# Design review: a minibinder against the Plasmodium COQ10 homolog

Target, the coenzyme Q-binding protein COQ10 homolog from Plasmodium yoelii yoelii: MIVGILPCKLAVNKIIKRRHSILLDKFMNSKEIIYRKNVDIICKNNIFFYTILNVDEYKHFLPYVTDSEITYKCDECFNADLQIENIFFKEKYKSIIKYKYPTTIMVSSHDTSLFYHLITEWDIKDKQNYINVNFYINFKVSSIHNIFI

Starting design, an 88-residue minibinder: MKTTARSYRSRNEDGEPVFLIDIVTIDDDGRVSTERIQHPDDPDNPEATDEQGRRLVNDDPLFSALVAIGSALLDYGVEYMERRRAAQ

In silico complex, binder last:
Amino acid sequence: MIVGILPCKLAVNKIIKRRHSILLDKFMNSKEIIYRKNVDIICKNNIFFYTILNVDEYKHFLPYVTDSEITYKCDECFNADLQIENIFFKEKYKSIIKYKYPTTIMVSSHDTSLFYHLITEWDIKDKQNYINVNFYINFKVSSIHNIFI
Amino acid sequence: MKTTARSYRSRNEDGEPVFLIDIVTIDDDGRVSTERIQHPDDPDNPEATDEQGRRLVNDDPLFSALVAIGSALLDYGVEYMERRRAAQ
């Protein structure tokens, strides 16, 4: 029943946040990286929302994602197991996905041998003939991984 | 499926700043695909910097991977889901 969508990227909007904290993060023994992207997409909000939640399909089309599986569901929440890989790294980790239909998806991981934390947020705002999507990444690499004595 | 990606800032033919992600993917059937994703780059949108404010995109393969994953969802996610459903 899902109807296909035309190419969705028509506008470039950026939310700018200069990260003075990069220097502080280095002082505190690891780098923390924050990235934001804001785009306008000609798409229905529910279709985009469920595209993001369809984690079982990630391994089929996303770069670096070599395995993905939803492992537990509850109301407005689920867990997923993910594997990302290239020639520089390989990491299996669990994510907790919390969401509020149709506007908000927050993904968090607090493990792992690679990630001290990995937080991804999607904020979807419905505009009359398009959606505005804010994509946010905040991650910190394990200090053991970043330190070579 | 195995994927290698590298991202970096460059300029297009008009001299405008762009963000490039080069992706080489080997799927489970052994098929190799090669793709370059290009996005407009906004100089007011710092993607990552070191302690001196210099770009980290080419020097941080994990950051490059996470951006590539998010960008693919933004650019191709809905089209992929529609195509996959139509093929079933």

The site was a largely hydrophobic surface rich in aromatic residues, and the binder's second helix lay along it. At the start of that helix, binder Leu62, Phe63 and Leu66 gathered around target Phe139. In the middle, binder Leu73 and Leu74 met target Trp122, and at the far end binder Tyr80 and Arg84 made polar contacts with target Glu57.

All structures and binding effects described here were predicted by computation, not measured. Each mutant was made from the running best, initially the starting design, and compared with it; all substitutions were in the binder.

## Mutant 1

Glu51→Asn + Glu79→Lys ranked worse and was dropped. Neither glutamate, in the first and second helices respectively, had made steady contact with the target, and the mutant could not be placed reliably. The binder became less negative, but the contacts did not explain the loss.

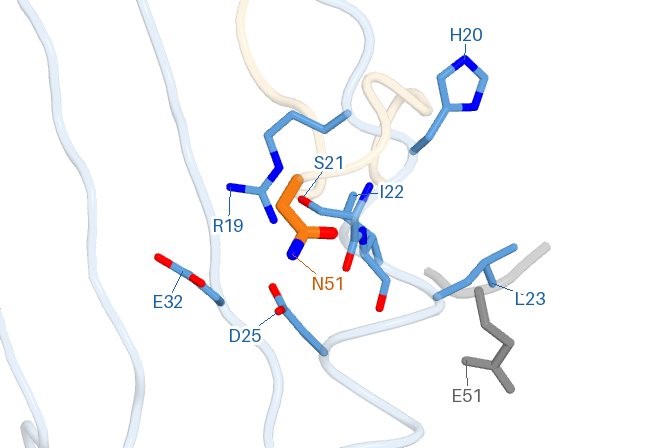
Glu51→Asn laid onto the earlier pose near target Arg19, His20 and Glu32, with the old side chain gray, the new one orange and target residues blue. In every panel, a dashed line is a polar contact in that particular model; a bond that most other predictions lack is treated as absent in the text.

## Mutant 2

With Thr3→Ile + Leu20→Ile + Asn45→Asp, predicted affinity decreased. These strand and loop positions had no lasting target contact before or after. The binder shifted, gaining contacts with target Phe89 and Val141 while losing others with target Tyr35, Phe115 and Leu118. Any effect was probably indirect, and the starting design stayed the running best.

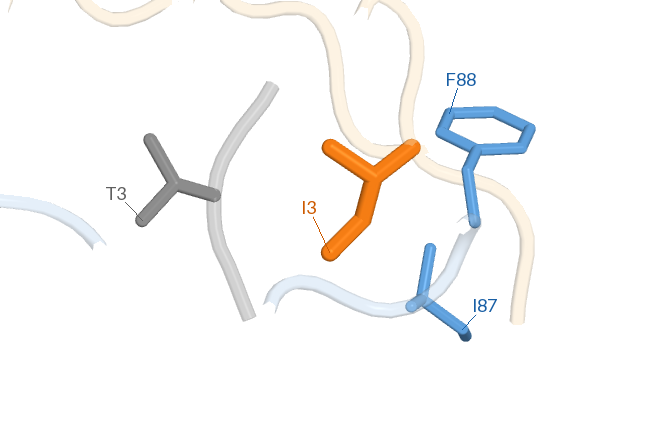
Thr3→Ile near target Ile87 and Phe88, with the old binder laid onto the new pose.

## Mutant 3

Glu51→Tyr + Leu73→Val ranked worse than the running best. Binder position 51 made no steady contact with either side chain. Binder Leu73 had filled a pocket of target Ile52, Tyr58, Phe61, Leu62 and Trp122; valine kept the last two and added target Phe48. The shorter side chain probably underfilled the pocket, although it was not tested alone.

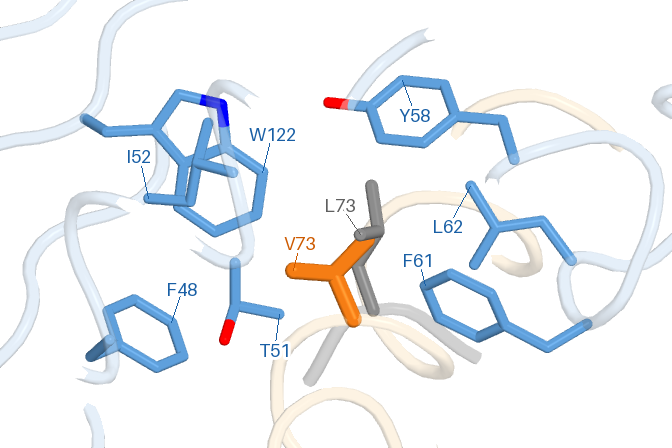
Leu73→Val among target Phe48, Ile52, Tyr58, Phe61, Leu62 and Trp122.

## Mutant 4

Thr4→Trp + Arg84→Asn caused a large decrease in predicted affinity. Binder Thr4, in the first strand, had no regular partner on the target, whereas binder Arg84 had formed a salt bridge with target Glu57. Short, neutral asparagine could not replace that charge pair, which may have contributed. No dependable model of the complex emerged.

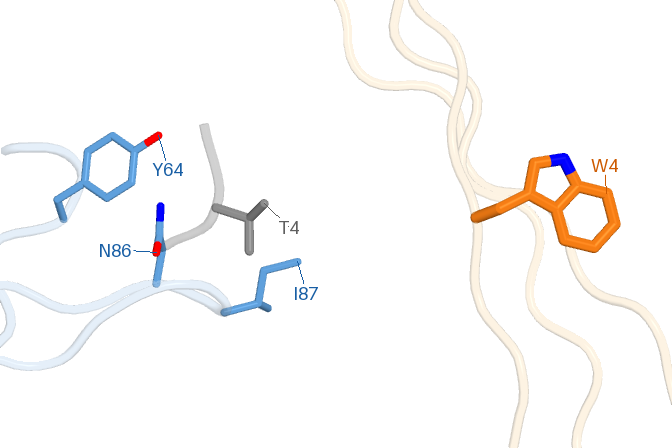
Thr4→Trp laid onto the earlier pose near target Tyr64, Asn86 and Ile87.

## Mutant 5

Ala68→Val, on its own, ranked far worse. The alanine had rested against target Tyr64 from the second helix, and with valine the binder's placement became uncertain. Valine is bulkier, branches next to the backbone and favors helices less, so it may have crowded a close contact or strained the helix.

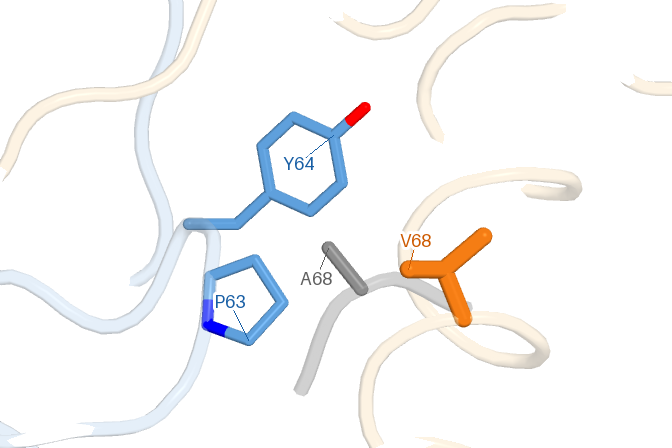
Ala68→Val beside target Pro63 and Tyr64.

## Mutant 6

For Asp44→Asn + Pro61→Glu + Leu73→Val, predicted affinity decreased sharply, and no clear binding mode was found. Binder Asp44 lay in a loop without steady contact, while binder Pro61 had touched target Phe88 from the start of the second helix. Placing a charge beside that ring may have compounded the shortening of binder Leu73.

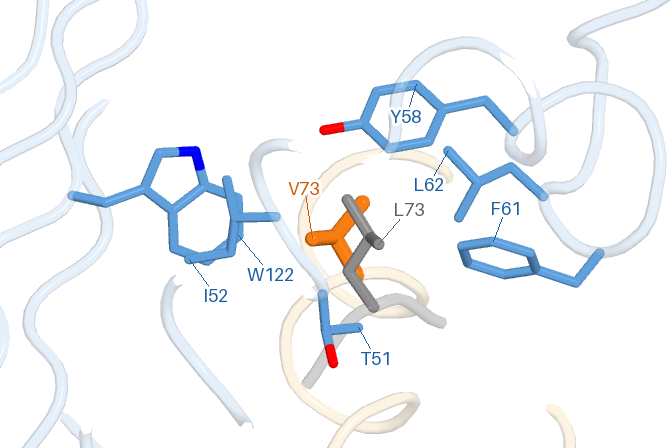
Leu73→Val with target Ile52, Tyr58, Phe61, Leu62 and Trp122.

## Mutant 7

Leu74→Met ranked about the same and was not carried forward. Leucine had contacted target Phe48, Trp122 and Val133. In a shifted pose, methionine kept target Trp122 and traded the others for target Val39, Ile41 and Phe135. This hydrophobic region seemed broad enough to accept a flexible side chain in a different arrangement.

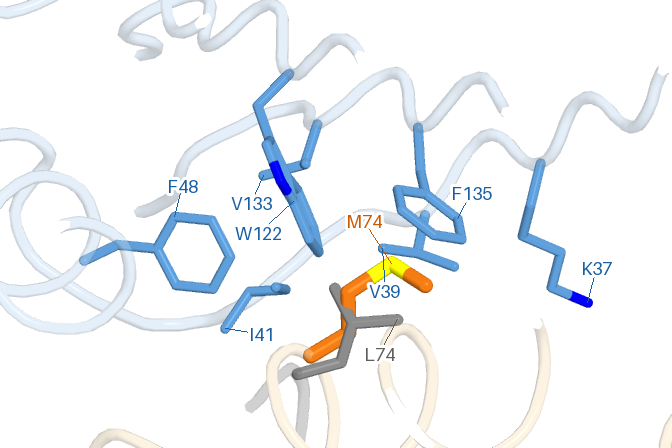
Leu74→Met among target Val39, Ile41, Phe48, Trp122, Val133 and Phe135.

## Mutant 8

Thr3→Arg + Ala68→Ile + Glu82→Leu ranked worse and left the pose unresolved. Of the original residues, only binder Ala68 had consistently touched the target, at Tyr64. Isoleucine branches like valine, so the result fitted a preference for a small residue there, although the accompanying substitutions prevented firm attribution.

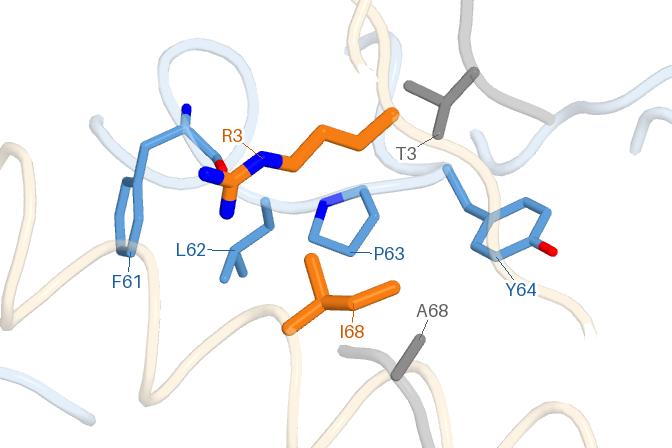
Thr3→Arg + Ala68→Ile laid onto the earlier pose, with target Phe61, Leu62, Pro63 and Tyr64.

## Mutant 9

Leu73→Met left predicted affinity essentially unchanged, so leucine stayed. Methionine retained all of leucine's pocket partners and added target Thr51. As the pose adjusted, binder Ile69 gained target Leu62, but binder Leu74 and Met81 lost target Phe48 and Phe61, respectively. A hydrophobic side chain with enough reach appeared to satisfy this pocket.

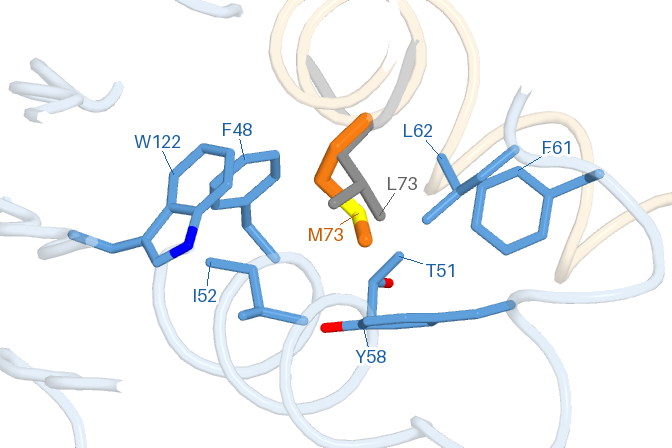
Leu73→Met surrounded by target Thr51, Ile52, Tyr58, Phe61, Leu62 and Trp122.

## Mutant 10

Thr3→Ser + Ala65→Gln decreased predicted affinity. Binder position 3 still lacked a steady partner. Binder Ala65 had sat against target Tyr64 and Phe89; glutamine exchanged the latter for target Asn86, and binder Ile69 slipped away from target Tyr64. A longer, polar side chain probably suited this aromatic patch less well.

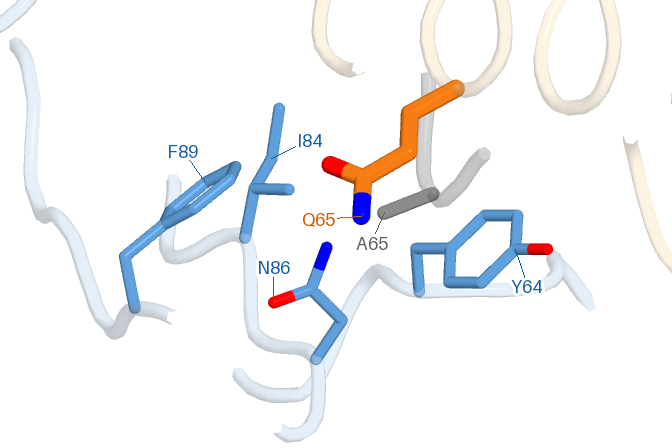
Ala65→Gln near target Tyr64, Ile84, Asn86 and Phe89.

## Mutant 11

Glu47→Asp + Phe63→Ile ranked far worse, with no trustworthy pose. Binder Glu47, in the first helix, had only grazed target Tyr35, whereas binder Phe63 had nestled among target Ile33, Tyr35 and Phe139. Losing the broad aromatic ring was the likelier cause, though the substitutions were not separated.

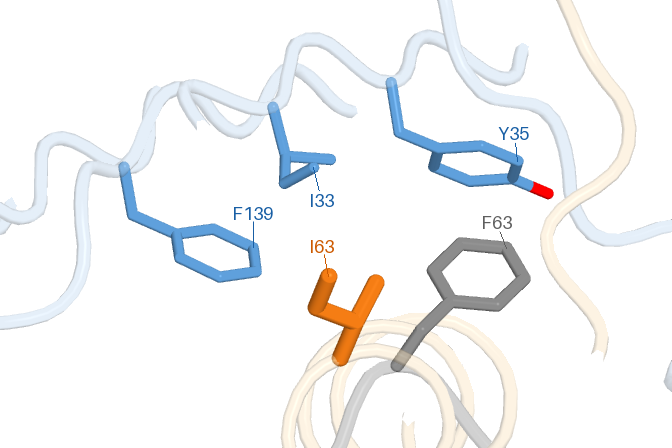
Phe63→Ile beside target Ile33, Tyr35 and Phe139.

## Mutant 12

Arg84→Ser alone was enough to decrease predicted affinity. Serine had neither the reach nor the charge to keep arginine's salt bridge with target Glu57, and the complex could not be modelled with confidence. Together with mutant 4, this suggested that the charge pair helped secure the end of the helix.

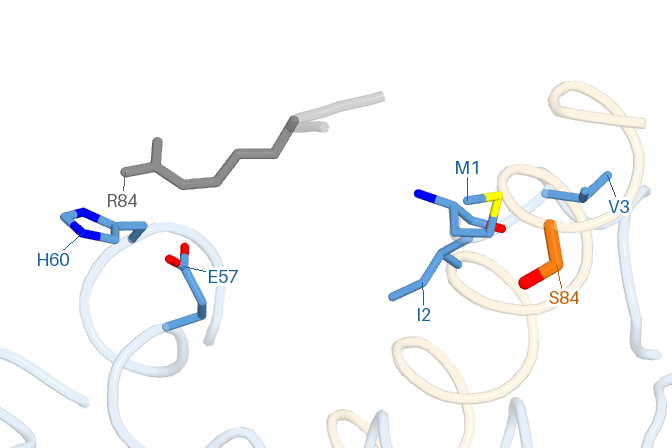
Arg84→Ser laid onto the earlier pose near target Glu57 and His60.

## Mutant 13

Thr3→Met + Ile69→Trp ranked far worse than the running best. Binder Thr3 had made no stable contact, while binder Ile69 had lain against target Tyr64 and Val65. The much larger tryptophan may have kept the helix from seating, but there was no reliable pose to confirm a clash.

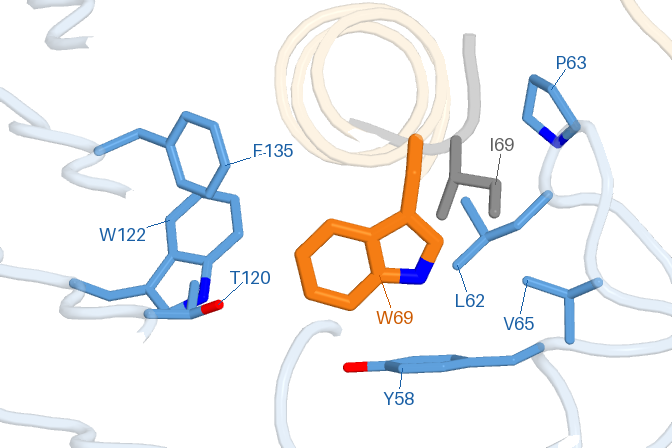
Ile69→Trp among target Leu62, Pro63, Val65, Trp122 and Phe135.

## Mutant 14

After Ala72→Val + Leu73→Lys + Gly77→Glu, predicted affinity decreased steeply and the binder had no well-defined position. Binder Ala72 had touched target Pro63, and binder Gly77 had brushed target Thr51 and Phe61. The mutant added bulk at both and replaced the pocket leucine with a charged residue. Burying charges against this nonpolar surface was probably costly.

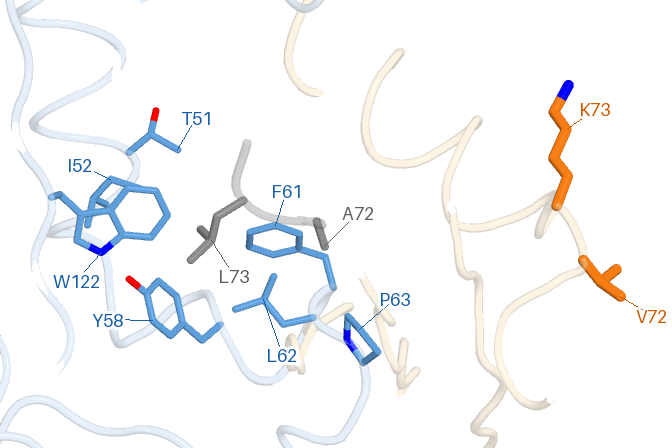
Leu73→Lys + Ala72→Val laid onto the earlier pose, with target Tyr58, Phe61, Pro63 and Trp122.

## Mutant 15

Ile69→Val + Leu73→Ile + Val78→Phe ranked far worse and gave no convincing complex. All three positions had contacted the target, with binder Val78 against target Cys43, Ile47, Phe48 and Thr51. The substitutions changed size or branching while staying hydrophobic, which suggested that shape mattered as well as nonpolar character.

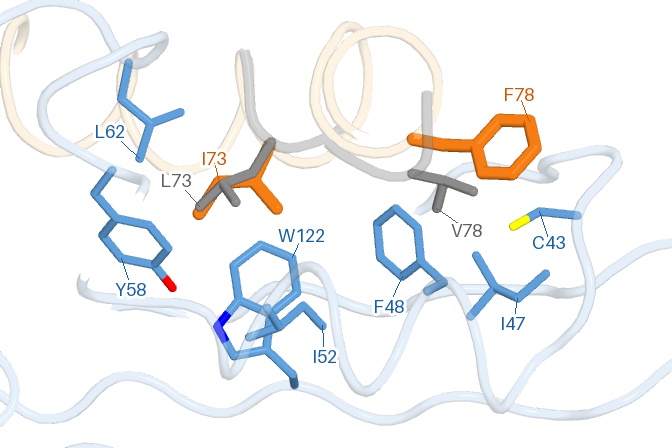
Leu73→Ile + Val78→Phe with target Cys43, Ile47, Phe48, Tyr58 and Trp122.

## Mutant 16

Ile23→Gln + Ile69→Ala + Leu73→Gln greatly decreased predicted affinity, and no pose could be assigned with confidence. Alanine offered less surface to target Tyr64 and Val65, while glutamine at binder position 73 brought a polar amide to the hydrophobic pocket. Binder Ile23, in the second strand, had no steady target contact but may have supported the fold. The starting design remained the running best.

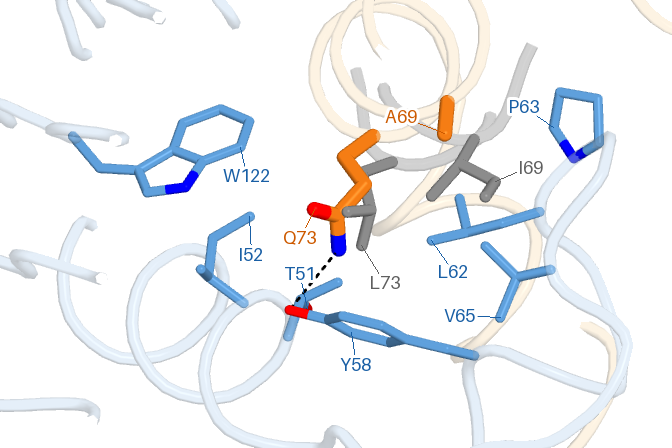
Leu73→Gln + Ile69→Ala with target Ile52, Tyr58, Leu62, Val65 and Trp122.

## Mutant 17

Arg36→Glu + Gln38→Arg ranked better and became the running best. Neither position, both in the binder's third strand, had engaged the target steadily before. In the shifted pose, binder Glu36 formed a salt bridge and a backbone hydrogen bond with target Arg36. Binder Arg38 lay against target Ile34 and bonded to it backbone to backbone.

Further along, binder Thr34 gained a backbone hydrogen bond with target Asn38, and binder Arg31 and Ser33 reached target Ile42 and Val39, respectively. The pattern indicated strand pairing between the proteins. Reversing the charge opposite target Arg36 plausibly encouraged it, although neither substitution was tested alone.

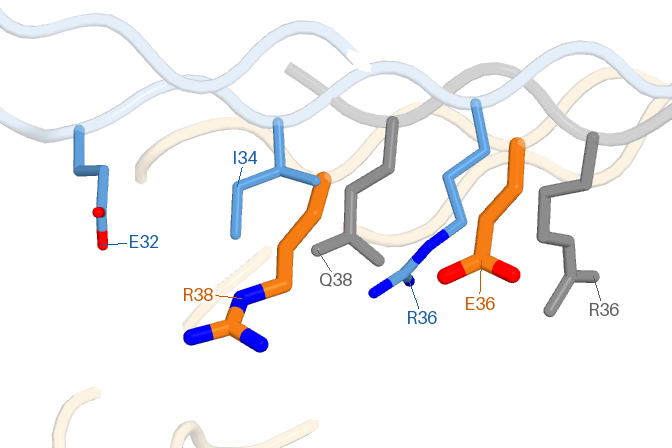
Gln38→Arg + Arg36→Glu with target Glu32, Ile34 and Arg36, the old binder laid onto the new pose.

## Mutant 18

Gln52→Phe + Gly70→Ala + Val78→Pro brought a large increase in predicted affinity, and all three were carried forward. Binder Gly70 had only skimmed target Trp122 and Phe135, whereas alanine packed against both. Its methyl group may have filled a gap and steadied the helix.

Binder Pro78 kept target Cys43 and Phe48 but lost target Ile47 and Thr51, and binder Met81 lost target Glu57 and Phe61. Proline often bends a helix and may have altered how this end sat. Binder position 52, in the first helix, had no steady contact before or after. The contacts explained the gain only partly, and no single substitution could be credited.

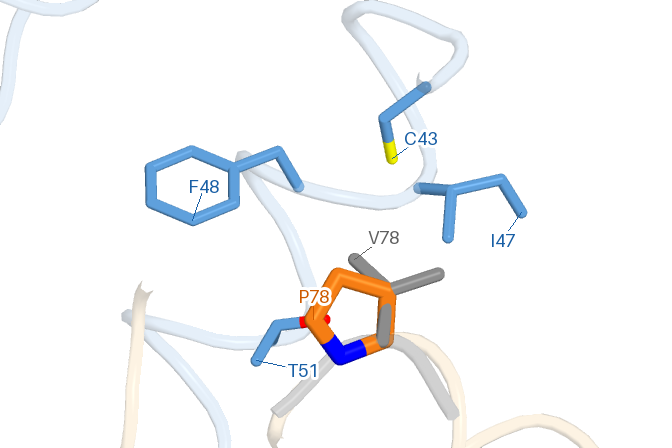
Val78→Pro beside target Cys43, Ile47, Phe48 and Thr51.

## Mutant 19

Val67→Ile ranked better and was kept. Both side chains met target Tyr35 from the second helix, but the pose moved. Binder Asp42, Phe52 and Leu56 gained target Phe27, Met28 and Ile33, respectively, while binder His39, Pro40 and Leu62 lost target Ile33, Glu32 and Phe139. The slightly larger side chain may have helped by reseating the binder, since it gained no partner itself.

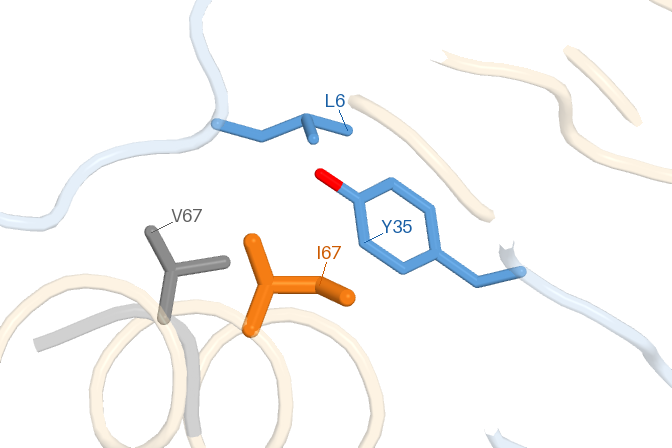
Val67→Ile with target Leu6 and Tyr35.

## The final design and what the target favored

Mutant 19 was the overall best: MKTTARSYRSRNEDGEPVFLIDIVTIDDDGRVSTEEIRHPDDPDNPEATDEFGRRLVNDDPLFSALIAIASALLDYGPEYMERRRAAQ

It carried Arg36→Glu + Gln38→Arg + Gln52→Phe + Val67→Ile + Gly70→Ala + Val78→Pro, ranked far better than the start and had a confidently predicted interface.

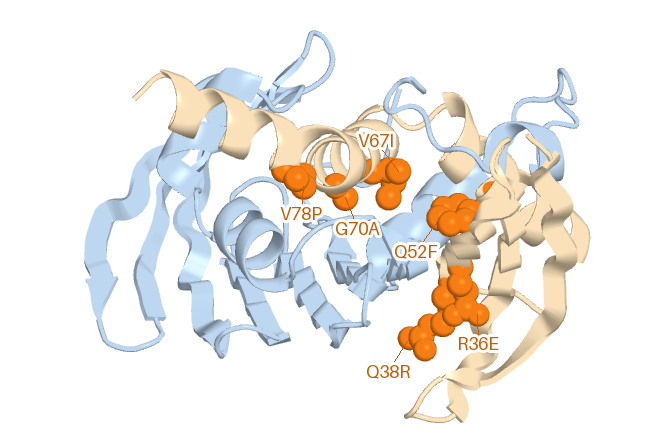
The final complex, with the target pale blue, the binder pale orange and side chains that differ from the start as orange spheres.

The predictions favored a closely fitted hydrophobic helix. On the binder, that meant aromatic Phe63, isoleucine at 67 and 69, leucine or methionine at 73 and 74, and small alanines at 65, 68 and 70. Binder Pro78 and Phe52 arrived together with Ala70, so their separate value remained unknown, though Phe52 ended against target Phe27, Met28 and Ile33. The predictions also favored a binder strand paired with target residues 34 to 38, where binder Glu36 and Arg38 finished in salt bridges with target Arg36 and Glu32.

The clearest binder changes to avoid were valine at 68 and serine at 84, each tested alone, although the Arg84 salt bridge was absent from the final model. Combined mutants also argued against losing the ring at 63, greatly resizing 69, or placing β-branched, polar or charged side chains at 73.